Editing a nanobody against a SPOR domain-containing protein

A tryptophan lies between a glutamate and a proline along one strand of the target, a SPOR domain-containing protein from Thermoanaerobacterium sp. RBIITD. All structures and binding effects here are computed, and none has been measured.

Target: MWVLGQNKNFIEQITEVWIEPKDTSSETTWSIMANNYVTLGKYADEKRAKEIIQNLYNAIKTGNKIFQMPEK

Starting nanobody: QVQLQESGGGLVAAGGSLRLSCAASGNAFRLYSMGWYRQAPGKERELVASISRDGSTNYADSVKGRFTISRDNAKNTVYLAMASLKPEDTAVYYCAASSSASIRLSSPSLRPWRYWGQGTQVTVSS

Computed backbone of the complex, before any changes:
């Protein structure tokens, strides 16, 4: 499946995806990563990142050819 | 990225003790679940112990009461204290870390362990 990145400036053919938390000085961000550490998108909370991963999983299972990462 | 490095393995007599350490590099260690796996020659890799981000622990039946998993978030380290060691505990011990979720296209799973160490050998002589 091909994934259009959150900023809409690239596509990536995914082989694996995962959530990666990152602490800054004041907040935690939740990135969805692919393949060799390509960032597909960054999201404000874990719940949102888990929802997007579930949507990616469902798109893979239904045989979708293209998936667009949500803006938020 | 998280990189994991095990230490503390070695040769020990039956009934002895060892403490394994796993140093994690990377950001947000406190948000990962951590685990210890082992693999004896000719056997599948098996879970020994796990510890969640909130400190909840789980153990394989074969090690309950003998092994203790713990974590130190300030040091980015997870430990496995092994007591009353038996020859059956002989294996390579691997540290693993799990993010919130992941998917592999060849084997879809919502909870695979994402990061693995290189392993440390534990040998228990009779």

Numbering runs sequentially along each chain, without an antibody scheme. The binder's CDR3 loop follows the target strand around Trp18 and reaches the helix bearing Tyr57, while CDR1 sits by target Pro21. Every edit is to the binder, and each mutant is compared with the baseline, the best design so far.

Problem. Describe the change in predicted affinity from Ile103 to Phe in CDR3.

Solution. Predicted affinity holds steady. Phe keeps the backbone hydrogen bond to target Val17 and the contacts with Val17, Ile53 and Tyr57, adding Leu56 and Ile60. This hydrophobic patch apparently has room for a ring without rewarding it, and the baseline stays.

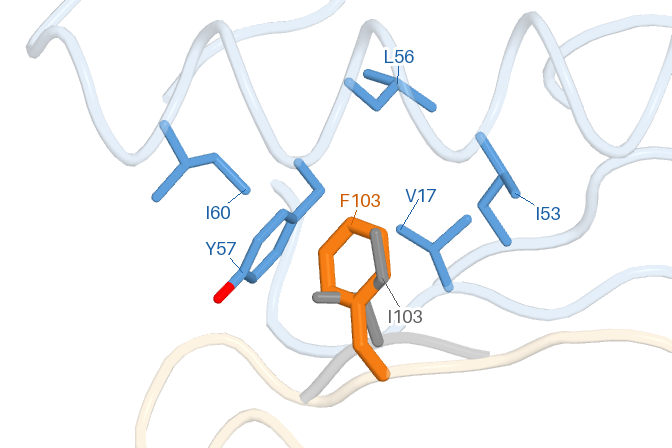
Ile103 to Phe by target Val17, Ile53 and Tyr57, with the old side chain gray, the new one orange and target residues blue. The close-ups each come from a single predicted structure, whose polar contacts are dashed; the text goes by what most predictions agree on, which may be fewer bonds.

Problem. Can Ser100 to Leu in CDR3 be regarded as beneficial for engaging the target?

Solution. No, it is predicted to be inconsequential and is not kept. Ser touches target Ile19 and hydrogen-bonds to Glu46, whereas Leu rests against Ile19, Pro21 and Trp30. Binder Ser99 also loses its bond to the target's Ile19 backbone, so hydrophobic gains may cancel polar losses.

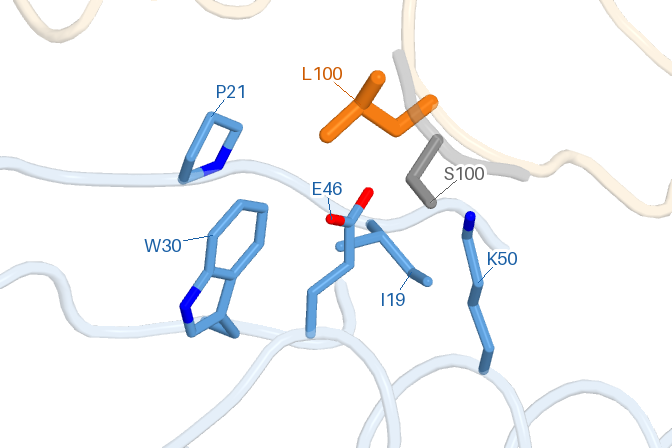
Ser100 to Leu near target Ile19, Pro21, Trp30 and Glu46.

Problem. Is a mutant with Leu31 to Asp, Ser102 to Asn and Arg114 to Gln predicted to strengthen or weaken binding?

Solution. It is predicted to weaken binding greatly, and is discarded. In the baseline, Leu31 lies against target Pro21 and Trp30, Ser102 and Arg114 touch target Trp18, and Arg114 forms a salt bridge with target Glu16. The mutant cannot be placed reliably. A charge on a hydrophobic patch and a lost bridge are plausible causes, but neither is isolated.

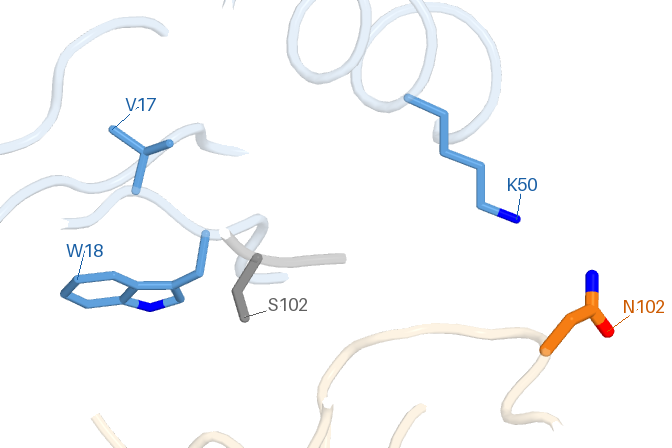
Ser102 to Asn, laid onto the earlier design's pose, near target Val17, Trp18 and Lys50.

Problem. I'm deciding whether to order the Trp113 to Phe mutant. Should it bind better or worse than the baseline?

Solution. Neither; predicted binding is about the same, so Trp stays. Neither ring makes lasting contact with the target from this CDR3 position, although binder Arg111 gains a salt bridge to target Glu16.

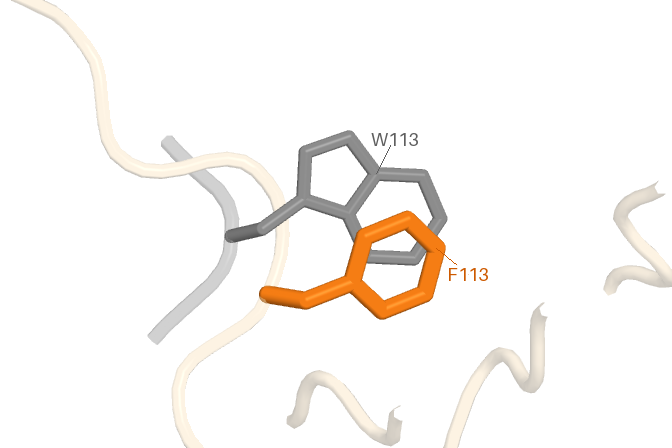
Trp113 to Phe, with no target residue close enough to draw.

Problem. How do Ser99 to Thr, Ile103 to Ser and Pro108 to Gly together alter recognition?

Solution. Predicted recognition is essentially unchanged, and the baseline stands. Thr99 keeps the hydrogen bond to the target's Ile19 backbone and adds contact with Glu20. Ser103 gives up target Val17, Ile53 and Tyr57, Gly108 also leaves Tyr57, and the binder shifts. The contacts do not explain why these losses cost so little.

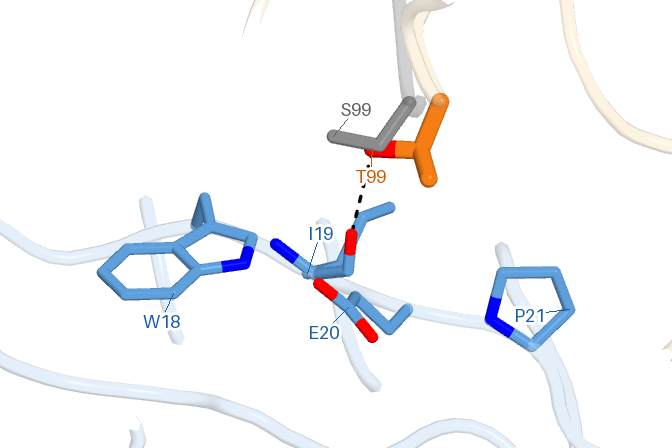
Ser99 to Thr beside target Trp18, Ile19, Glu20 and Pro21.

Problem. Describe the change in predicted affinity from Tyr32 to Met, Ala101 to Tyr and Arg104 to Glu.

Solution. Predicted affinity falls sharply, and the edits are dropped. Tyr32 originally touches target Pro21, Ala101 pairs with the target's Ile19 backbone, and Arg104 bridges to target Glu16. No dependable arrangement emerges for the mutant. Crowding at 101 or repulsion between the glutamates could be responsible.

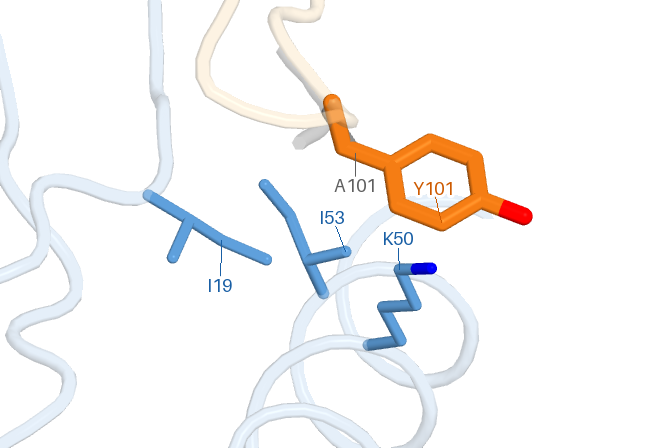
Ala101 to Tyr near target Ile19, Lys50 and Ile53.

Problem. Can Pro108 to Leu in CDR3 be regarded as beneficial?

Solution. Yes, it is predicted to be beneficial, and this mutant becomes the baseline. Pro touches only target Tyr57, while Leu also reaches Ile60, probably covering more of the helix's hydrophobic face. Elsewhere, binder Arg111 gains a bridge to target Glu16, and binder Ile103 loses contact with target Ile53.

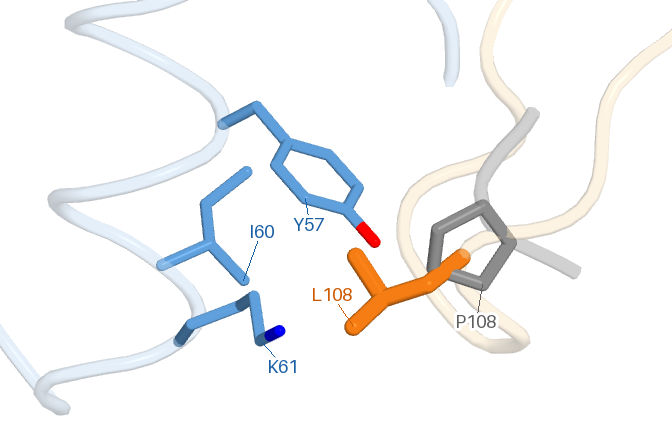
Pro108 to Leu by target Tyr57, Ile60 and Lys61.

Problem. Is Ser102 to Glu in CDR3 predicted to strengthen or weaken binding?

Solution. It is predicted to weaken binding, so Ser stays. In the current baseline, Ser sits against target Glu16. Glu reaches target Trp18 but brings its negative charge close to Glu16, and repulsion likely outweighs the added contact.

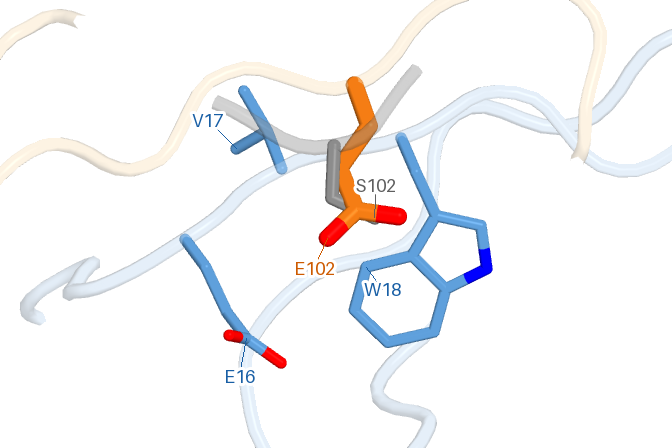
Ser102 to Glu beside target Glu16, Val17 and Trp18.

Problem. I'm considering a mutant with Asn27 to Gly, Ser99 to Ile and Ser102 to Asn. Should it bind better or worse?

Solution. Much worse, by prediction, and it is set aside. Gly27 abandons target Lys22 and Asp23. Ile99 touches target Ile19 and Pro21 but cannot make serine's side-chain hydrogen bond to the Ile19 backbone. Asn102 gains a bond to target Glu16, while binder Leu108 leaves target Tyr57. The lost hydrogen bonds may matter, though no single edit can be blamed.

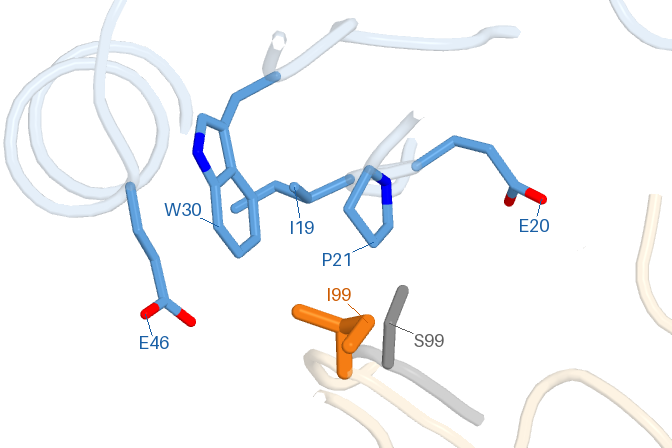
Ser99 to Ile near target Ile19, Glu20, Pro21 and Trp30.

Problem. How does Trp113 to Phe alter recognition now that the baseline carries Leu108?

Solution. Predicted recognition is again unchanged, and the edit is not adopted. Both rings stay off the interface, and a new hydrogen bond from binder Tyr32 to target Glu20 brings no clear benefit.

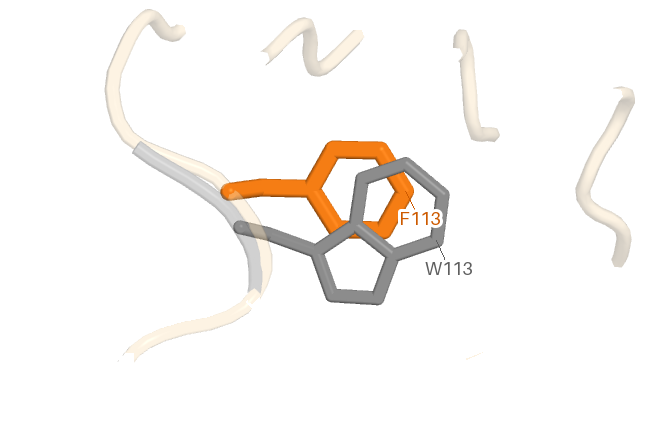
Trp113 to Phe, with no target residue within drawing range.

Problem. Describe the change in predicted affinity from Ser99 to Ala, Ser102 to Leu and Arg104 to Ser.

Solution. Predicted affinity stays level, as does the baseline. Ala99 retains target Pro21 but loses the bond to Ile19. Leu102 adds target Trp18 to its Glu16 contact, and position 104 only grazes target Thr15 and Glu16 before and after. Unless the edits compensate for one another, the Ser99 bond and the Arg104 charge appear dispensable.

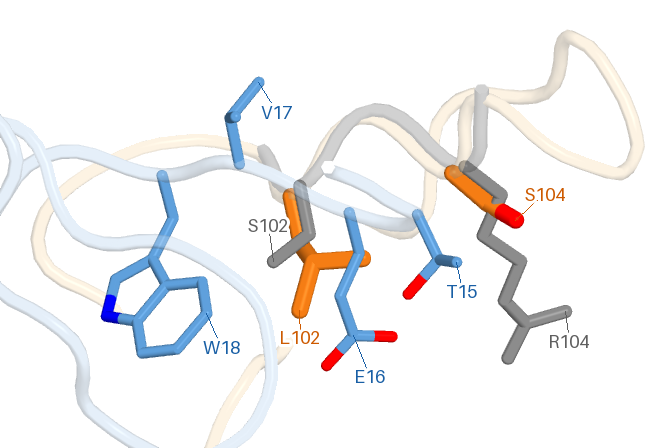
Ser102 to Leu and Arg104 to Ser along target Thr15, Glu16, Val17 and Trp18.

Problem. Can Ser100 to Val, Leu105 to Phe and Tyr115 to Met together be regarded as beneficial?

Solution. No, they are predicted to be strongly detrimental and are rejected. Val100 trades a hydrogen bond to the target's Ile19 backbone for contact with Ile19, Glu46 and Lys50. Phe105 keeps leucine's contacts and adds target Glu16 and Val17. Met115 loses tyrosine's hold on target Glu20 and Tyr37, and binder Gln1 also releases Glu20. The polar losses or crowding by Phe could explain the drop.

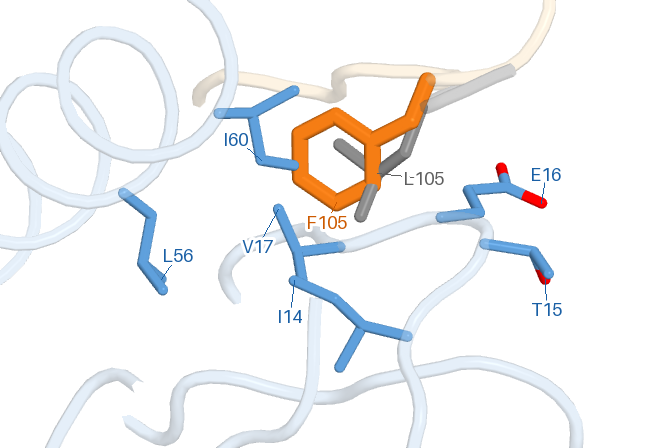
Leu105 to Phe among target Ile14, Thr15, Val17 and Ile60.

Problem. Are Ala28 to Ser, Met34 to Leu and Leu105 to Ile predicted to strengthen or weaken binding?

Solution. Neither; predicted binding stays about the same, and none is kept. Ser28 in CDR1 still touches target Pro21 and adds hydrogen bonds to the Pro21 and Asp23 backbone, while position 34 remains off the interface. Ile105, like Leu, meets target Ile14, Thr15 and Ile60 and pairs with the Thr15 backbone, suggesting that either aliphatic shape fits.

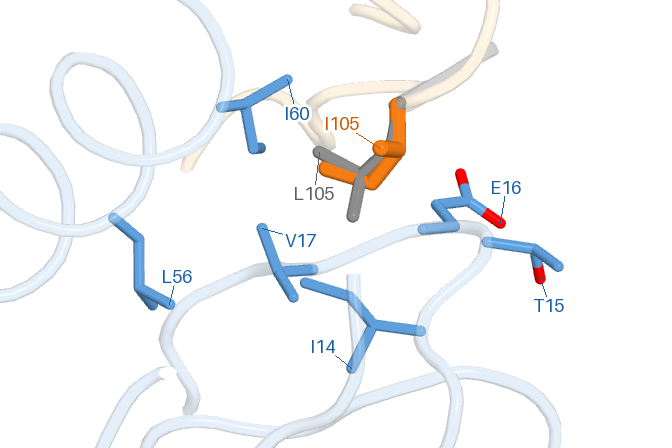
Leu105 to Ile among target Ile14, Thr15, Val17 and Ile60.

Problem. I'm weighing a mutant with Arg53 to Lys, Ser106 to Gly and Ser107 to Pro. Should it bind better or worse?

Solution. Better; predicted binding improves, and all three edits enter the baseline. Lys53 in CDR2 preserves the salt bridge to target Glu46. Ser106 only brushes target Thr15, and Gly106, Ser107 and Pro107 make no lasting contact. Binder Tyr32, Ser100 and Arg104 gain interactions with target Glu20, Ile19 and Glu16, respectively. The Gly and Pro pair may settle CDR3 into a favorable turn, but the credit cannot be divided.

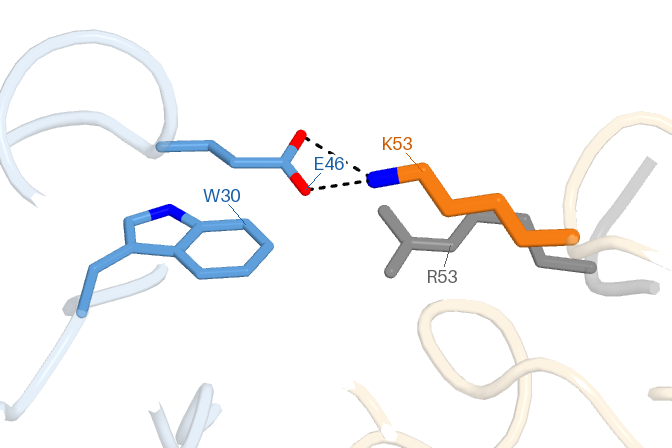
Arg53 to Lys near target Trp30 and Glu46.

Problem. How does Leu31 to Ser in CDR1 alter recognition?

Solution. Predicted recognition worsens greatly, so Leu stays. Ser still touches target Pro21 and Trp30, but a small polar side chain probably buries their rings poorly, which also fits the earlier result with Asp here. CDR3 contacts rearrange too, with binder Ser102 leaving target Glu16 for Trp18.

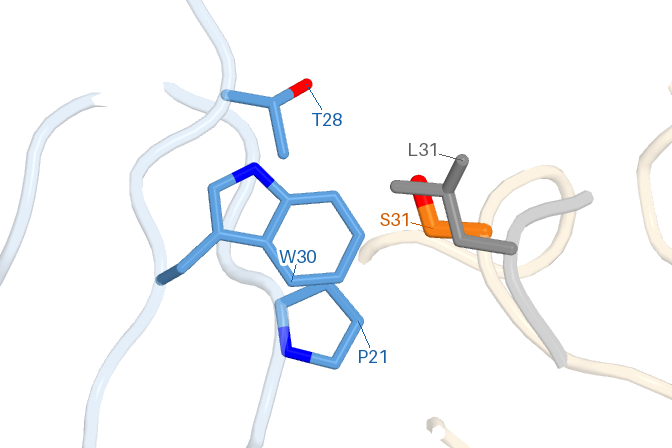
Leu31 to Ser by target Pro21, Thr28 and Trp30.

Problem. Describe the change in predicted affinity from Ala101 to Val, Leu108 to Met and Arg114 to Met.

Solution. Predicted affinity falls steeply, and the baseline is retained. There, Ala101 skims target Val17 and Trp18, Leu108 covers target Tyr57, Ile60 and Lys61, and Arg114 engages target Glu16 and Trp18. The mutant's placement is too uncertain to give contacts. Enlarging Ala101 and neutralizing Arg114 each recur in poor mutants, but neither is tested alone.

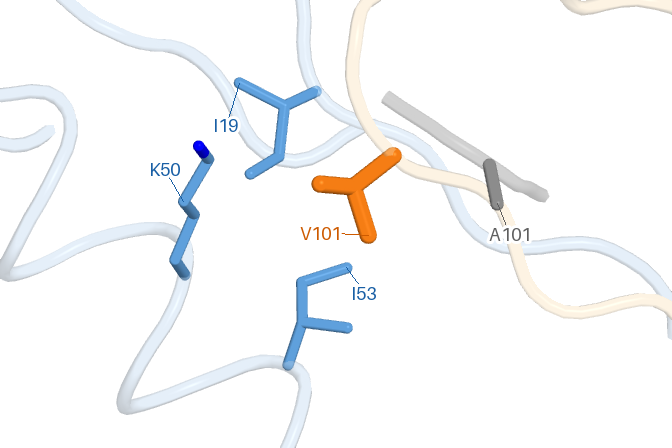
Ala101 to Val near target Ile19, Lys50 and Ile53.

The best design carries Arg53 to Lys, Ser106 to Gly, Ser107 to Pro and Pro108 to Leu. It is predicted to bind far better than the start, with moderate confidence in its modelled interface.

Final nanobody: QVQLQESGGGLVAAGGSLRLSCAASGNAFRLYSMGWYRQAPGKERELVASISKDGSTNYADSVKGRFTISRDNAKNTVYLAMASLKPEDTAVYYCAASSSASIRLGPLSLRPWRYWGQGTQVTVSS

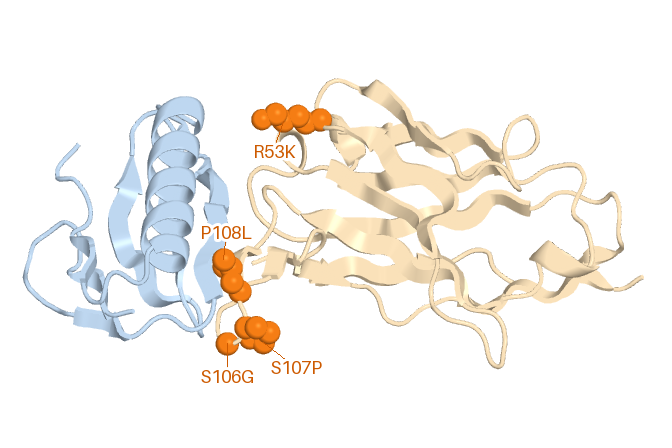
The final complex, with the target pale blue, the binder pale orange and side chains that differ from the start as orange spheres.

The predictions favor a CDR3 that pairs with the target backbone at Thr15 and Val17, with leucine at binder position 108 over target Tyr57 and Ile60, and leucine at 31 against target Pro21 and Trp30. Hydrophobic side chains fit at binder positions 103 and 105, though extra bulk brings no evident gain. Less directly, the predictions support positive charge at binder positions 53 and 114, facing target Glu46 and Glu16, along with Asn27 by target Asp23, Tyr115 by target Glu20, a small residue at 101, and Gly106 with Pro107. They argue most clearly against a small polar residue at binder position 31 and a negative charge beside target Glu16.